The target is the bacterial N-glycosidase YbiA: MSNTISYFKGNYRWLSNFERCQIYYNGVMYQCVESAYQAQKTVNEKVRWIFSNLDGREAKALGQEIHVRNDWEEVKLDVMHDLIWIKFNIPRFKQLLLATGDMEIIEGNYWGDTFWGVYRGTGENHLGKIIMDIREEIVEETKVKEDA

The starting binder is a nanobody, numbered sequentially along its chain: QVQLQESGGGLVQAGGSLRLSCAASGRTKFIKVTGWFRQAPGKEREFVAAIQNRVGEAKYVDSVKGRFTISRDNSKNTVYLEMNSLKPEDTAVYYCGANNQVGIPLDEPETYEYWGQGTQVTVSS

Here is the predicted structure of the unmutated complex.
Amino acid sequence: MSNTISYFKGNYRWLSNFERCQIYYNGVMYQCVESAYQAQKTVNEKVRWIFSNLDGREAKALGQEIHVRNDWEEVKLDVMHDLIWIKFNIPRFKQLLLATGDMEIIEGNYWGDTFWGVYRGTGENHLGKIIMDIREEIVEETKVKEDA
Amino acid sequence: QVQLQESGGGLVQAGGSLRLSCAASGRTKFIKVTGWFRQAPGKEREFVAAIQNRVGEAKYVDSVKGRFTISRDNSKNTVYLEMNSLKPEDTAVYYCGANNQVGIPLDEPETYEYWGQGTQVTVSS
Repeated sequence: MSNTISYFKGNYRWLSNFERCQIYYNGVMYQCVESAYQAQKTVNEKVRWIFSNLDGREAKALGQEIHVRNDWEEVKLDVMHDLIWIKFNIPRFKQLLLATGDMEIIEGNYWGDTFWGVYRGTGENHLGKIIMDIREEIVEETKVKEDA
Repeated sequence: QVQLQESGGGLVQAGGSLRLSCAASGRTKFIKVTGWFRQAPGKEREFVAAIQNRVGEAKYVDSVKGRFTISRDNSKNTVYLEMNSLKPEDTAVYYCGANNQVGIPLDEPETYEYWGQGTQVTVSS
């Protein structure tokens, strides 16, 4: 029997990158993962500070307007991984994530994103994969610290 | 447990160059950030540079920007500090530190969990 989270809404809204949480990254405090993620599309610190005042929707919109760093396609998965790590080390979110046990986590969507999520049964689900990897990493880190 | 070993220090004339290495061993898969700090006699340990191990993005204290470069060799669990155009003011014991978190201030030594023993850099005039 497979238990699968298919969409980040309702009881699973807390999995969304748009969920409000304090993300301190590279010297700036962001309102959510999405705002932090969009800000990393540039290396310009002044532009990154602008994103600190934006919610996820506003940040996504601005992220489409800025000049994207040349290496973005090479680093975006790593950036997302670090940001999701920060989020799920916040006690409330860590507790929620660990409570999912070994459930499959899929970022289903209705807007056609097949890179980060799954649309109509198709997609790479990179966000879901990162979240599940971090769930496992947190479990392993906890065991290492207890054994020490 | 993580062990950090600095190397590459020494005596150099002003204007010269050195490359410091920070080799990590043990349970290194949990290291998210590596930083370089330095401490001159009678002074507090001060931030020099840090690198995010996964993303590769670096931060520097203003006084070393343009002269120092931090980098990471993914295959060797080693972080380097290339120091060019060295000045007598750069004289200090250089320490590398490591942290399993990335969402905390990189320039504060109290946030780093693991430390090496330090390597002496002396810049003569």

All structures and binding effects here are computed predictions that experiments would have to confirm.

The first variant, G103M, replaces a CDR3 glycine that only grazes target Tyr24 and Ile86. Introduced into the starting binder, it is predicted to impair binding. Methionine packs against both residues, but binder Arg54 loses its salt bridge to target Asp82. The added bulk may shift how the binder sits, and the starting design remains the current lead.

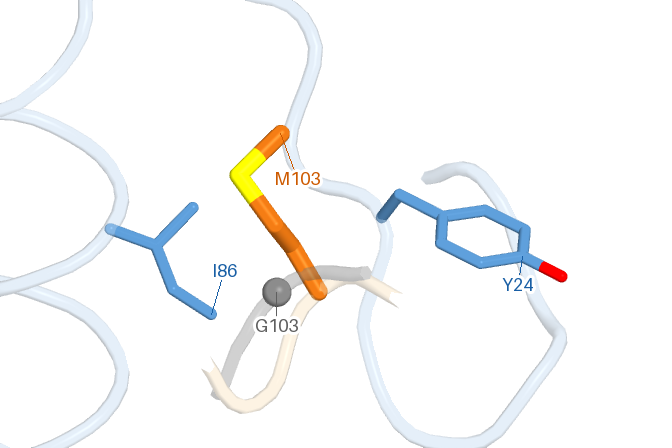
G103M beside target Tyr24 and Ile86, with the old side chain in gray, the new one in orange and target residues in blue. Throughout, dashed lines are the polar contacts of just the one model drawn; the text counts only contacts that most of the models share.

V55Y changes a CDR2 valine that rests against target Asp78 and Val79. The predicted verdict is an impaired binder. Tyrosine trades Val79 for target Val75, while binder Gln52 loses its hold on target Tyr25 and binder Arg54 comes away from target His81. The ring is probably too large to fit without disturbing its neighbors.

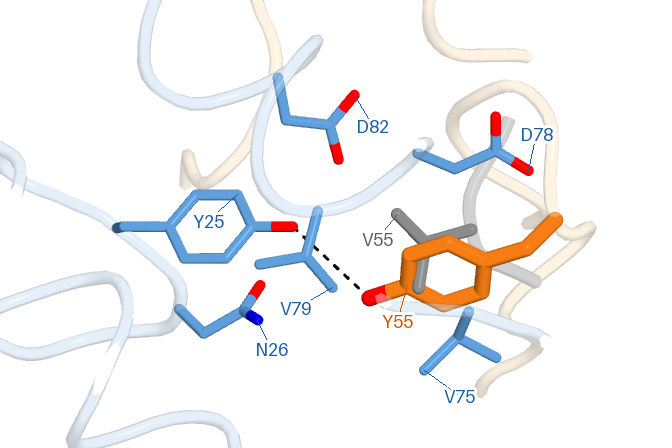
V55Y with target Tyr25, Val75, Asp78 and Val79.

K29R+F30S alters CDR1, where Lys29 forms a salt bridge with target Glu140 and Phe30 lies against target Glu137, Glu140, Glu141 and Val144. The pair is expected to strengthen the complex greatly and becomes the current lead. Arg29 bridges to target Asp133, Glu137 and Glu140, Ser30 makes little contact, and binder Gly103 gains a backbone hydrogen bond with target Asn26. This acidic helix plausibly prefers arginine's broad charged group to a phenyl ring, though neither replacement is tested alone.

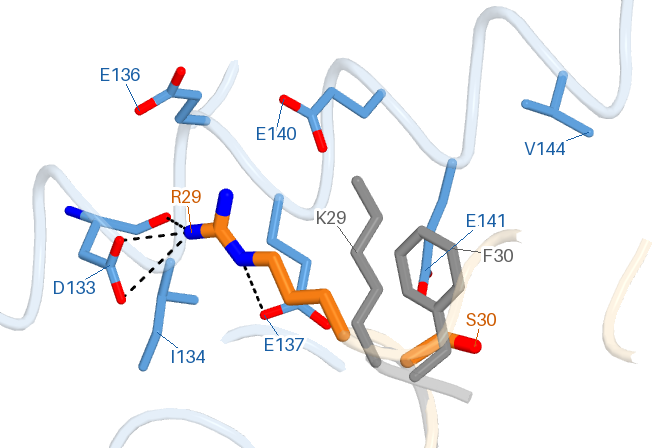
K29R+F30S along target Asp133, Glu137, Glu140, Glu141 and Val144.

G103K replaces the glycine whose backbone now bonds to that of target Asn26. It probably impairs binding severely. The variant has no reliably modelled placement, so its contacts are unknown. As with methionine, the loop may be unable to accommodate a long side chain here.

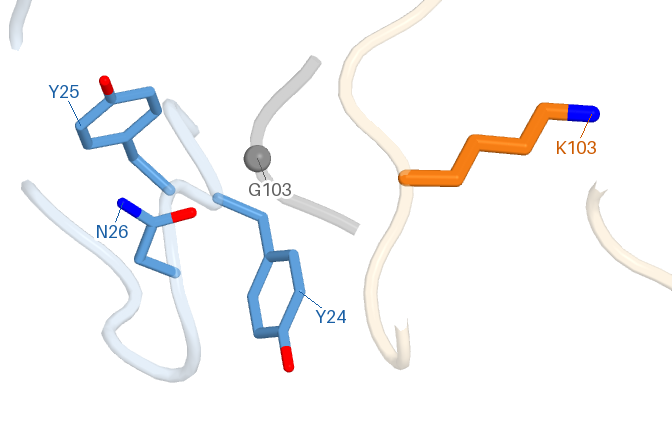
G103K laid onto the earlier design's pose, near target Tyr24, Tyr25 and Asn26.

V102L lengthens a CDR3 side chain that sits against target Asp82 and Ile86. Compared with the current lead, its computed binding is better, and it is carried forward. Leucine keeps both contacts and also reaches target Trp85, suggesting that one more carbon fills this largely hydrophobic patch better. The gain comes although binder Arg29 loses its bridge to target Glu140 and binder Asn100 its backbone hydrogen bond to Trp85.

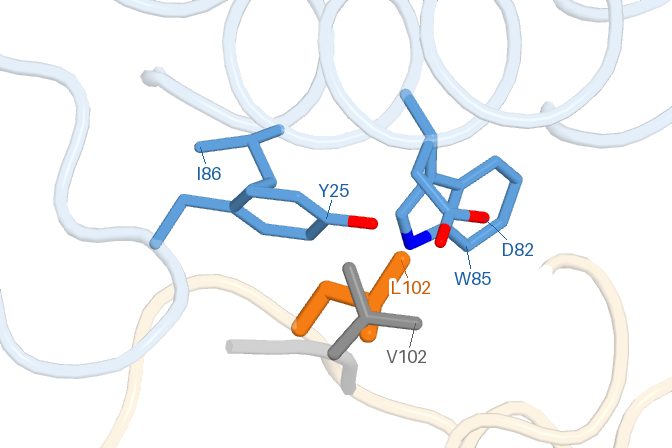
V102L among target Tyr25, Asp82, Trp85 and Ile86.

R29K+K32Y+E57D+L102V involves all three binder loops. Arg29 now only brushes target Glu137, Lys32 lies on target Trp85 and pairs with Glu137, Glu57 engages target Asn26, Arg48 and Arg69, and Leu102 covers target Asp82, Trp85 and Ile86. Introduced together, the replacements are predicted to impair binding. Lys29 has no stable partner, while Val102 keeps leucine's three. Tyr32 turns to target Tyr25 and Asn26, and Asp57 retains both salt bridges but sits near target Asp71. The lost charge pair at 32 and repulsion at 57 are plausible costs.

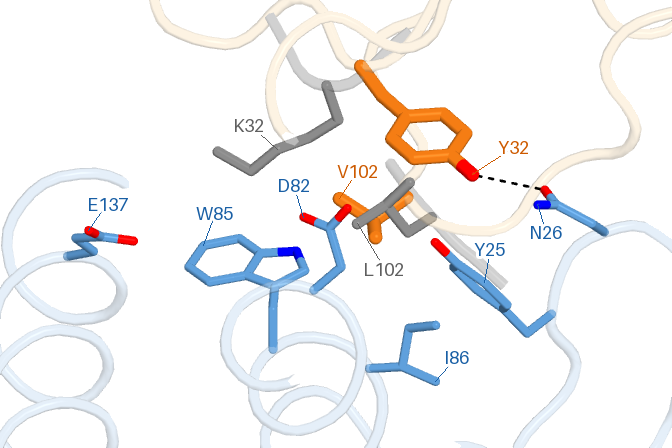
L102V and K32Y with target Tyr25, Asn26, Trp85, Ile86 and Glu137.

K32R+L106Q changes the lysine touching target Trp85 and Glu137, along with a CDR3 leucine that has no lasting target contact. The computed verdict is an equivalent binder, so the current lead stays. Arg32 reproduces both lysine contacts, and Gln106 finds no steady partner. Either long, positive side chain appears to serve at 32.

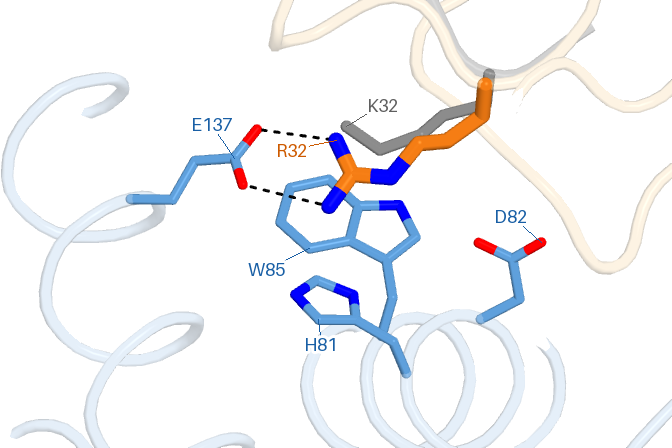
K32R next to target Trp85 and Glu137.

K32R+R54K+N100H+G103L combines the same replacement at 32 with three others. Binder Arg54 lies along target Asp78, His81 and Asp82, hydrogen bonding to the histidine; Asn100 skims target Trp85, and Gly103 skims target Tyr24 and Ile86. The set is expected to weaken the complex greatly. No dependable binding geometry emerges. Leucine at 103 is a suspect given the earlier results there, but the changes at 54 and 100 could contribute.

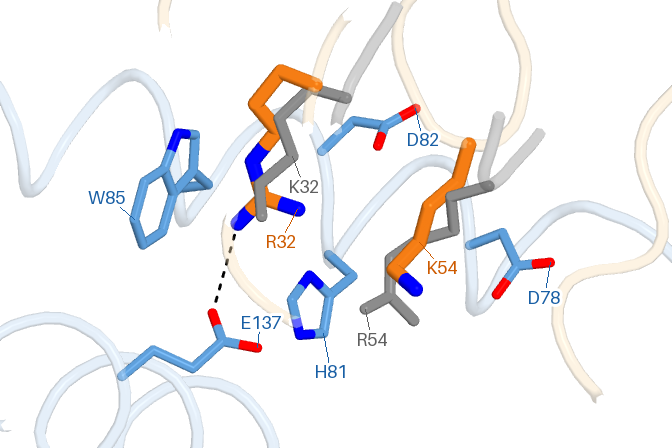
R54K and K32R with target Asp78, His81, Asp82, Trp85 and Glu137.

L102W+G103D replaces the leucine on target Asp82, Trp85 and Ile86 and the adjacent glycine near target Tyr24. It probably impairs binding by a wide margin. The binder cannot be placed with confidence. Tryptophan may overfill the leucine's site, and aspartate would bring a charge close to the nonpolar Ile86.

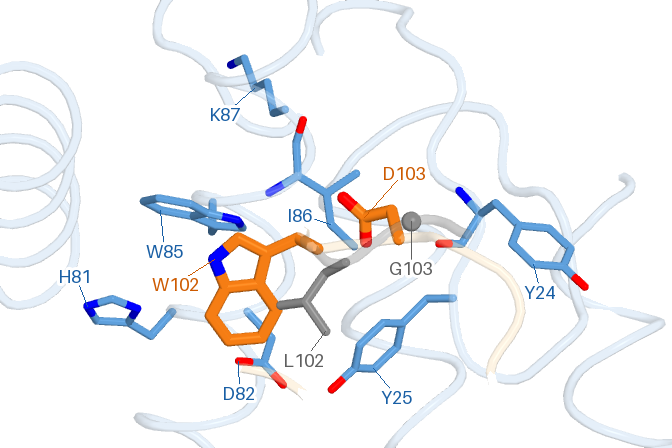
L102W+G103D laid onto the earlier design's pose, with target Tyr24, Asp82, Trp85 and Ile86.

G103P puts a rigid ring where glycine lightly touches target Tyr24 and Ile86. Against the current lead, its predicted binding is far worse. Proline packs against both residues and nothing is lost elsewhere, so the contacts do not explain the result. The loop may need a backbone shape that glycine adopts more easily than other residues.

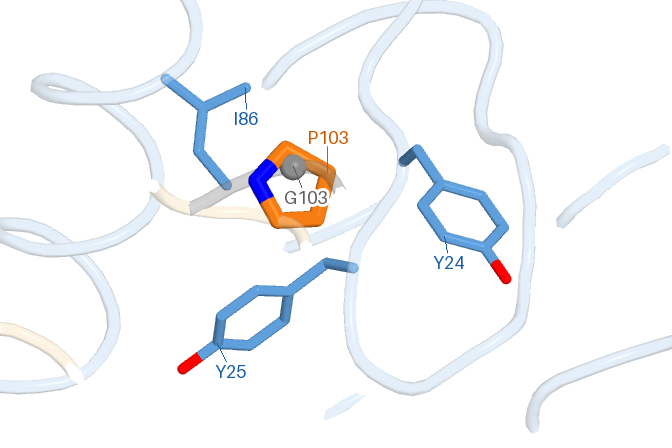
G103P facing target Tyr24, Tyr25 and Ile86.

R54L+L102I+G103I+P105F changes the arginine on target Asp78, His81 and Asp82, plus three CDR3 residues: Leu102 on the target's Trp85 patch, Gly103 beside it, and Pro105 on target Tyr24. In this binder, the combination is predicted to impair binding heavily. There is no trustworthy pose to inspect. Removing a positive charge beside two aspartates and putting a branched side chain at 103 are both possible causes.

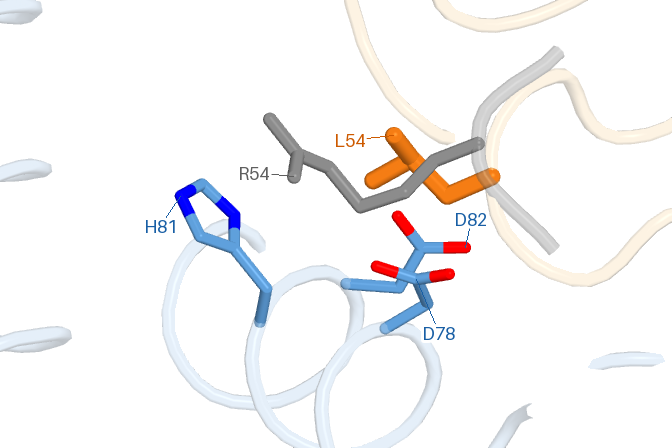
R54L laid onto the earlier design's pose, beside target Asp78, His81 and Asp82.

K32Q+Q52I+E57D+L102V alters binder Gln52, which hydrogen bonds to target Tyr25 and Asn26. It also revisits Lys32, paired with target Glu137, Glu57, paired with target Arg48 and Arg69, and Leu102, resting on target Trp85. The modelled verdict is an impaired binder. Gln32 hydrogen bonds to Trp85 but forms no salt bridge, and Ile52 keeps its neighbors through packing alone. Asp57 holds both arginines but loses the bond to Asn26, while Val102 touches Tyr25 instead of Trp85. Several modest losses may add up.

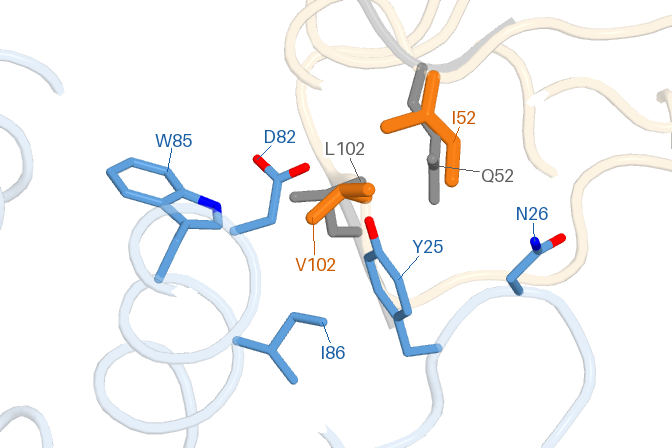
L102V and Q52I with target Tyr25, Asn26, Asp82, Trp85 and Ile86.

R27Y+K32N+R54K+I104T replaces binder Arg27 on target Val144, Lys32 on target Trp85 and Glu137, Arg54 on the target's Asp78 helix, and Ile104, which grazes target Tyr24. It is expected to leave the complex much weaker. Tyr27 and Thr104 touch what their predecessors did, but Asn32 loses the salt bridge and most contact with Trp85, and Lys54 no longer meets target Asp82. Binder Glu57 also loses target Arg69. Taking two positive charges away from an acidic surface likely contributes.

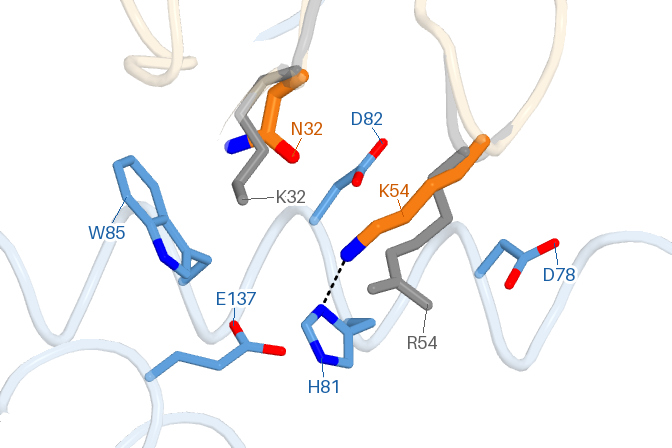
R54K and K32N with target Asp78, His81, Asp82, Trp85 and Glu137.

V55T puts a hydroxyl in place of one methyl on the valine touching target Asp78 and Val79. It probably makes no real difference to binding and is not kept. Threonine preserves both contacts, although binder Gln52 loses its hydrogen bond to target Asn26. Taken with V55Y, this suggests that compact shape matters more here than strict hydrophobicity.

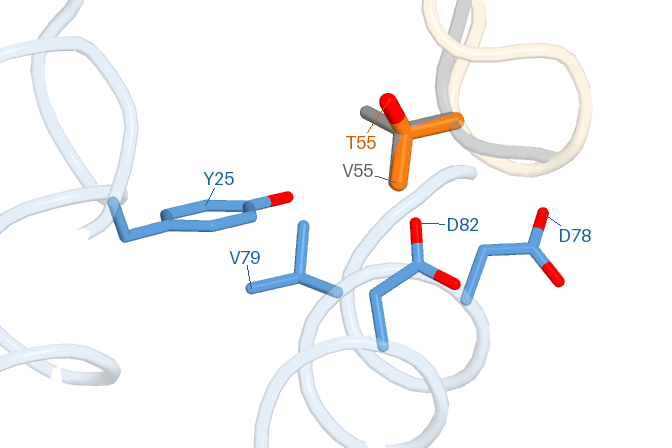
V55T beside target Asp78 and Val79.

R27D reverses the charge of the CDR1 residue lying against target Val144. Its computed binding is worse than that of the current lead. Aspartate makes no persistent contact with the target. It is probably too short to reach the valine and may be repelled by nearby target Glu140 and Glu141.

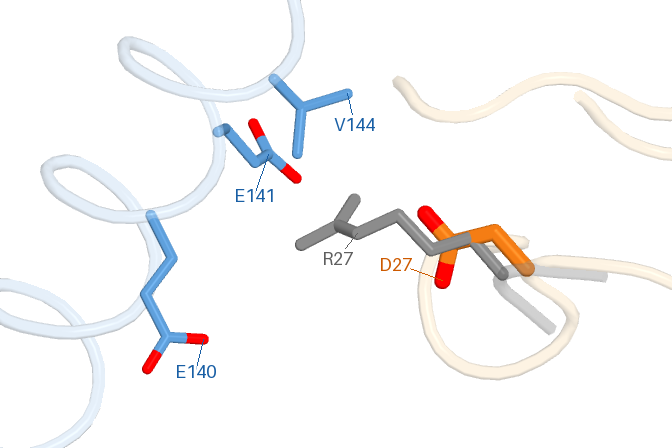
R27D near target Glu140, Glu141 and Val144.

R27G+R29Y+R54K+G103N replaces three binder arginines, which respectively touch target Val144, brush target Glu137 and lie along the target's Asp78 helix, together with the glycine near target Tyr24. Introduced into the current lead, it is predicted to impair binding sharply. Gly27 loses contact, Tyr29 only skims the acidic helix, and Lys54 gives up target Asp82 and the hydrogen bond to target His81. Asn103 bonds to the Tyr24 backbone, but binder Leu102 leaves target Trp85. New contacts at 103 again seem unable to offset the accompanying costs.

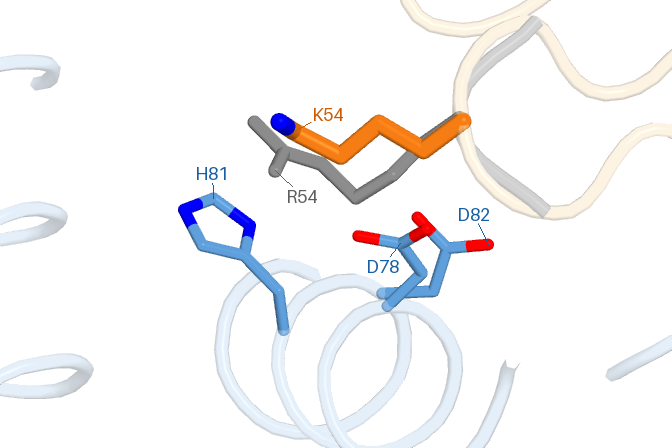
R54K against target Asp78, His81 and Asp82.

R29K+K32N+L102F+I104V changes two light contacts, Arg29 near target Glu137 and Ile104 near target Tyr24, and two firmer ones, Lys32 and Leu102, which share target Trp85. The predicted verdict is a greatly impaired binder. Its placement is too uncertain to assign contacts. Losing the charge at 32 and crowding 102 with an aromatic ring are reasonable but unseparated explanations.

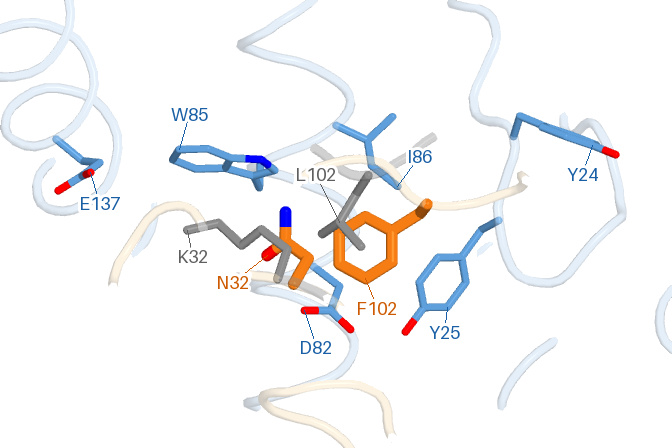
L102F and K32N with target Asp82, Trp85, Ile86 and Glu137.

K32R+Q52L+N99T+P105E replaces Lys32 on target Trp85 and Glu137, Gln52 on target Tyr25 and Asn26, Pro105 on target Tyr24, and binder Asn99, which has no stable target contact. It is expected to strengthen the complex and becomes the current lead. Arg32 keeps both partners, Leu52 packs against Tyr25 without glutamine's hydrogen bonds, and Glu105 adds a hydrogen bond to Tyr24. Thr99 remains unengaged, but neighboring binder Asn100 now hydrogen bonds to target Trp85 and Glu141. Since K32R looked neutral alongside L106Q, the gain may come from the other replacements or their combination.

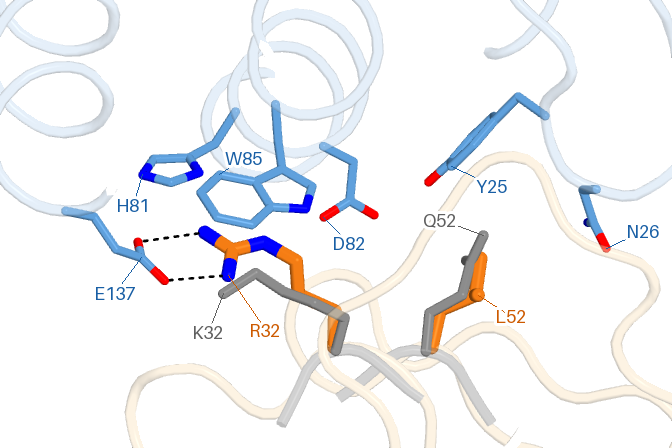
K32R and Q52L with target Tyr25, Asn26, Trp85 and Glu137.

This variant is the best overall, carrying K29R+F30S+K32R+Q52L+N99T+V102L+P105E. It is predicted to bind far better than the starting design, with a confidently modelled interface.

Its sequence is: QVQLQESGGGLVQAGGSLRLSCAASGRTRSIRVTGWFRQAPGKEREFVAAILNRVGEAKYVDSVKGRFTISRDNSKNTVYLEMNSLKPEDTAVYYCGATNQLGIELDEPETYEYWGQGTQVTVSS

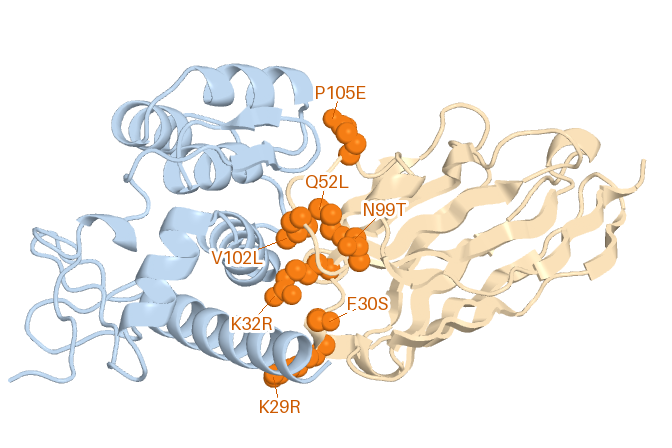
The final complex, with the target in pale blue, the binder in pale orange and side chains that differ from the start as orange spheres.

The predictions favor a positively charged CDR1 facing the target helix that bears Glu137, Glu140 and Glu141. In the final model, binder Arg27 and Arg29 both pair with Glu140, with a small serine at 30. Position 32 suits lysine or arginine, each long enough to lie across target Trp85 and reach Glu137. Aspartate at 27 is disfavored, as is every tested combination that removes the charge at 32.

In CDR2, the favored arrangement matches charges: binder Arg54 with target Asp78, and binder Glu57 with target Arg48 and Arg69. Both are worth retaining, although neither is replaced in isolation. Position 55 takes a compact valine or threonine in preference to tyrosine, and either glutamine or leucine at 52 can sit against target Tyr25.

In CDR3, the predictions favor leucine at 102 against target Asp82, Trp85 and Ile86, supported by hydrogen bonds from binder Asn100 and Glu105. Aromatic residues at 102 appear only in poorly faring combinations. The most consistent preference is for glycine at 103, whose backbone bonds to that of target Tyr24 in the final model. Every variant that replaces it is predicted to bind worse, even when the new side chain adds contacts.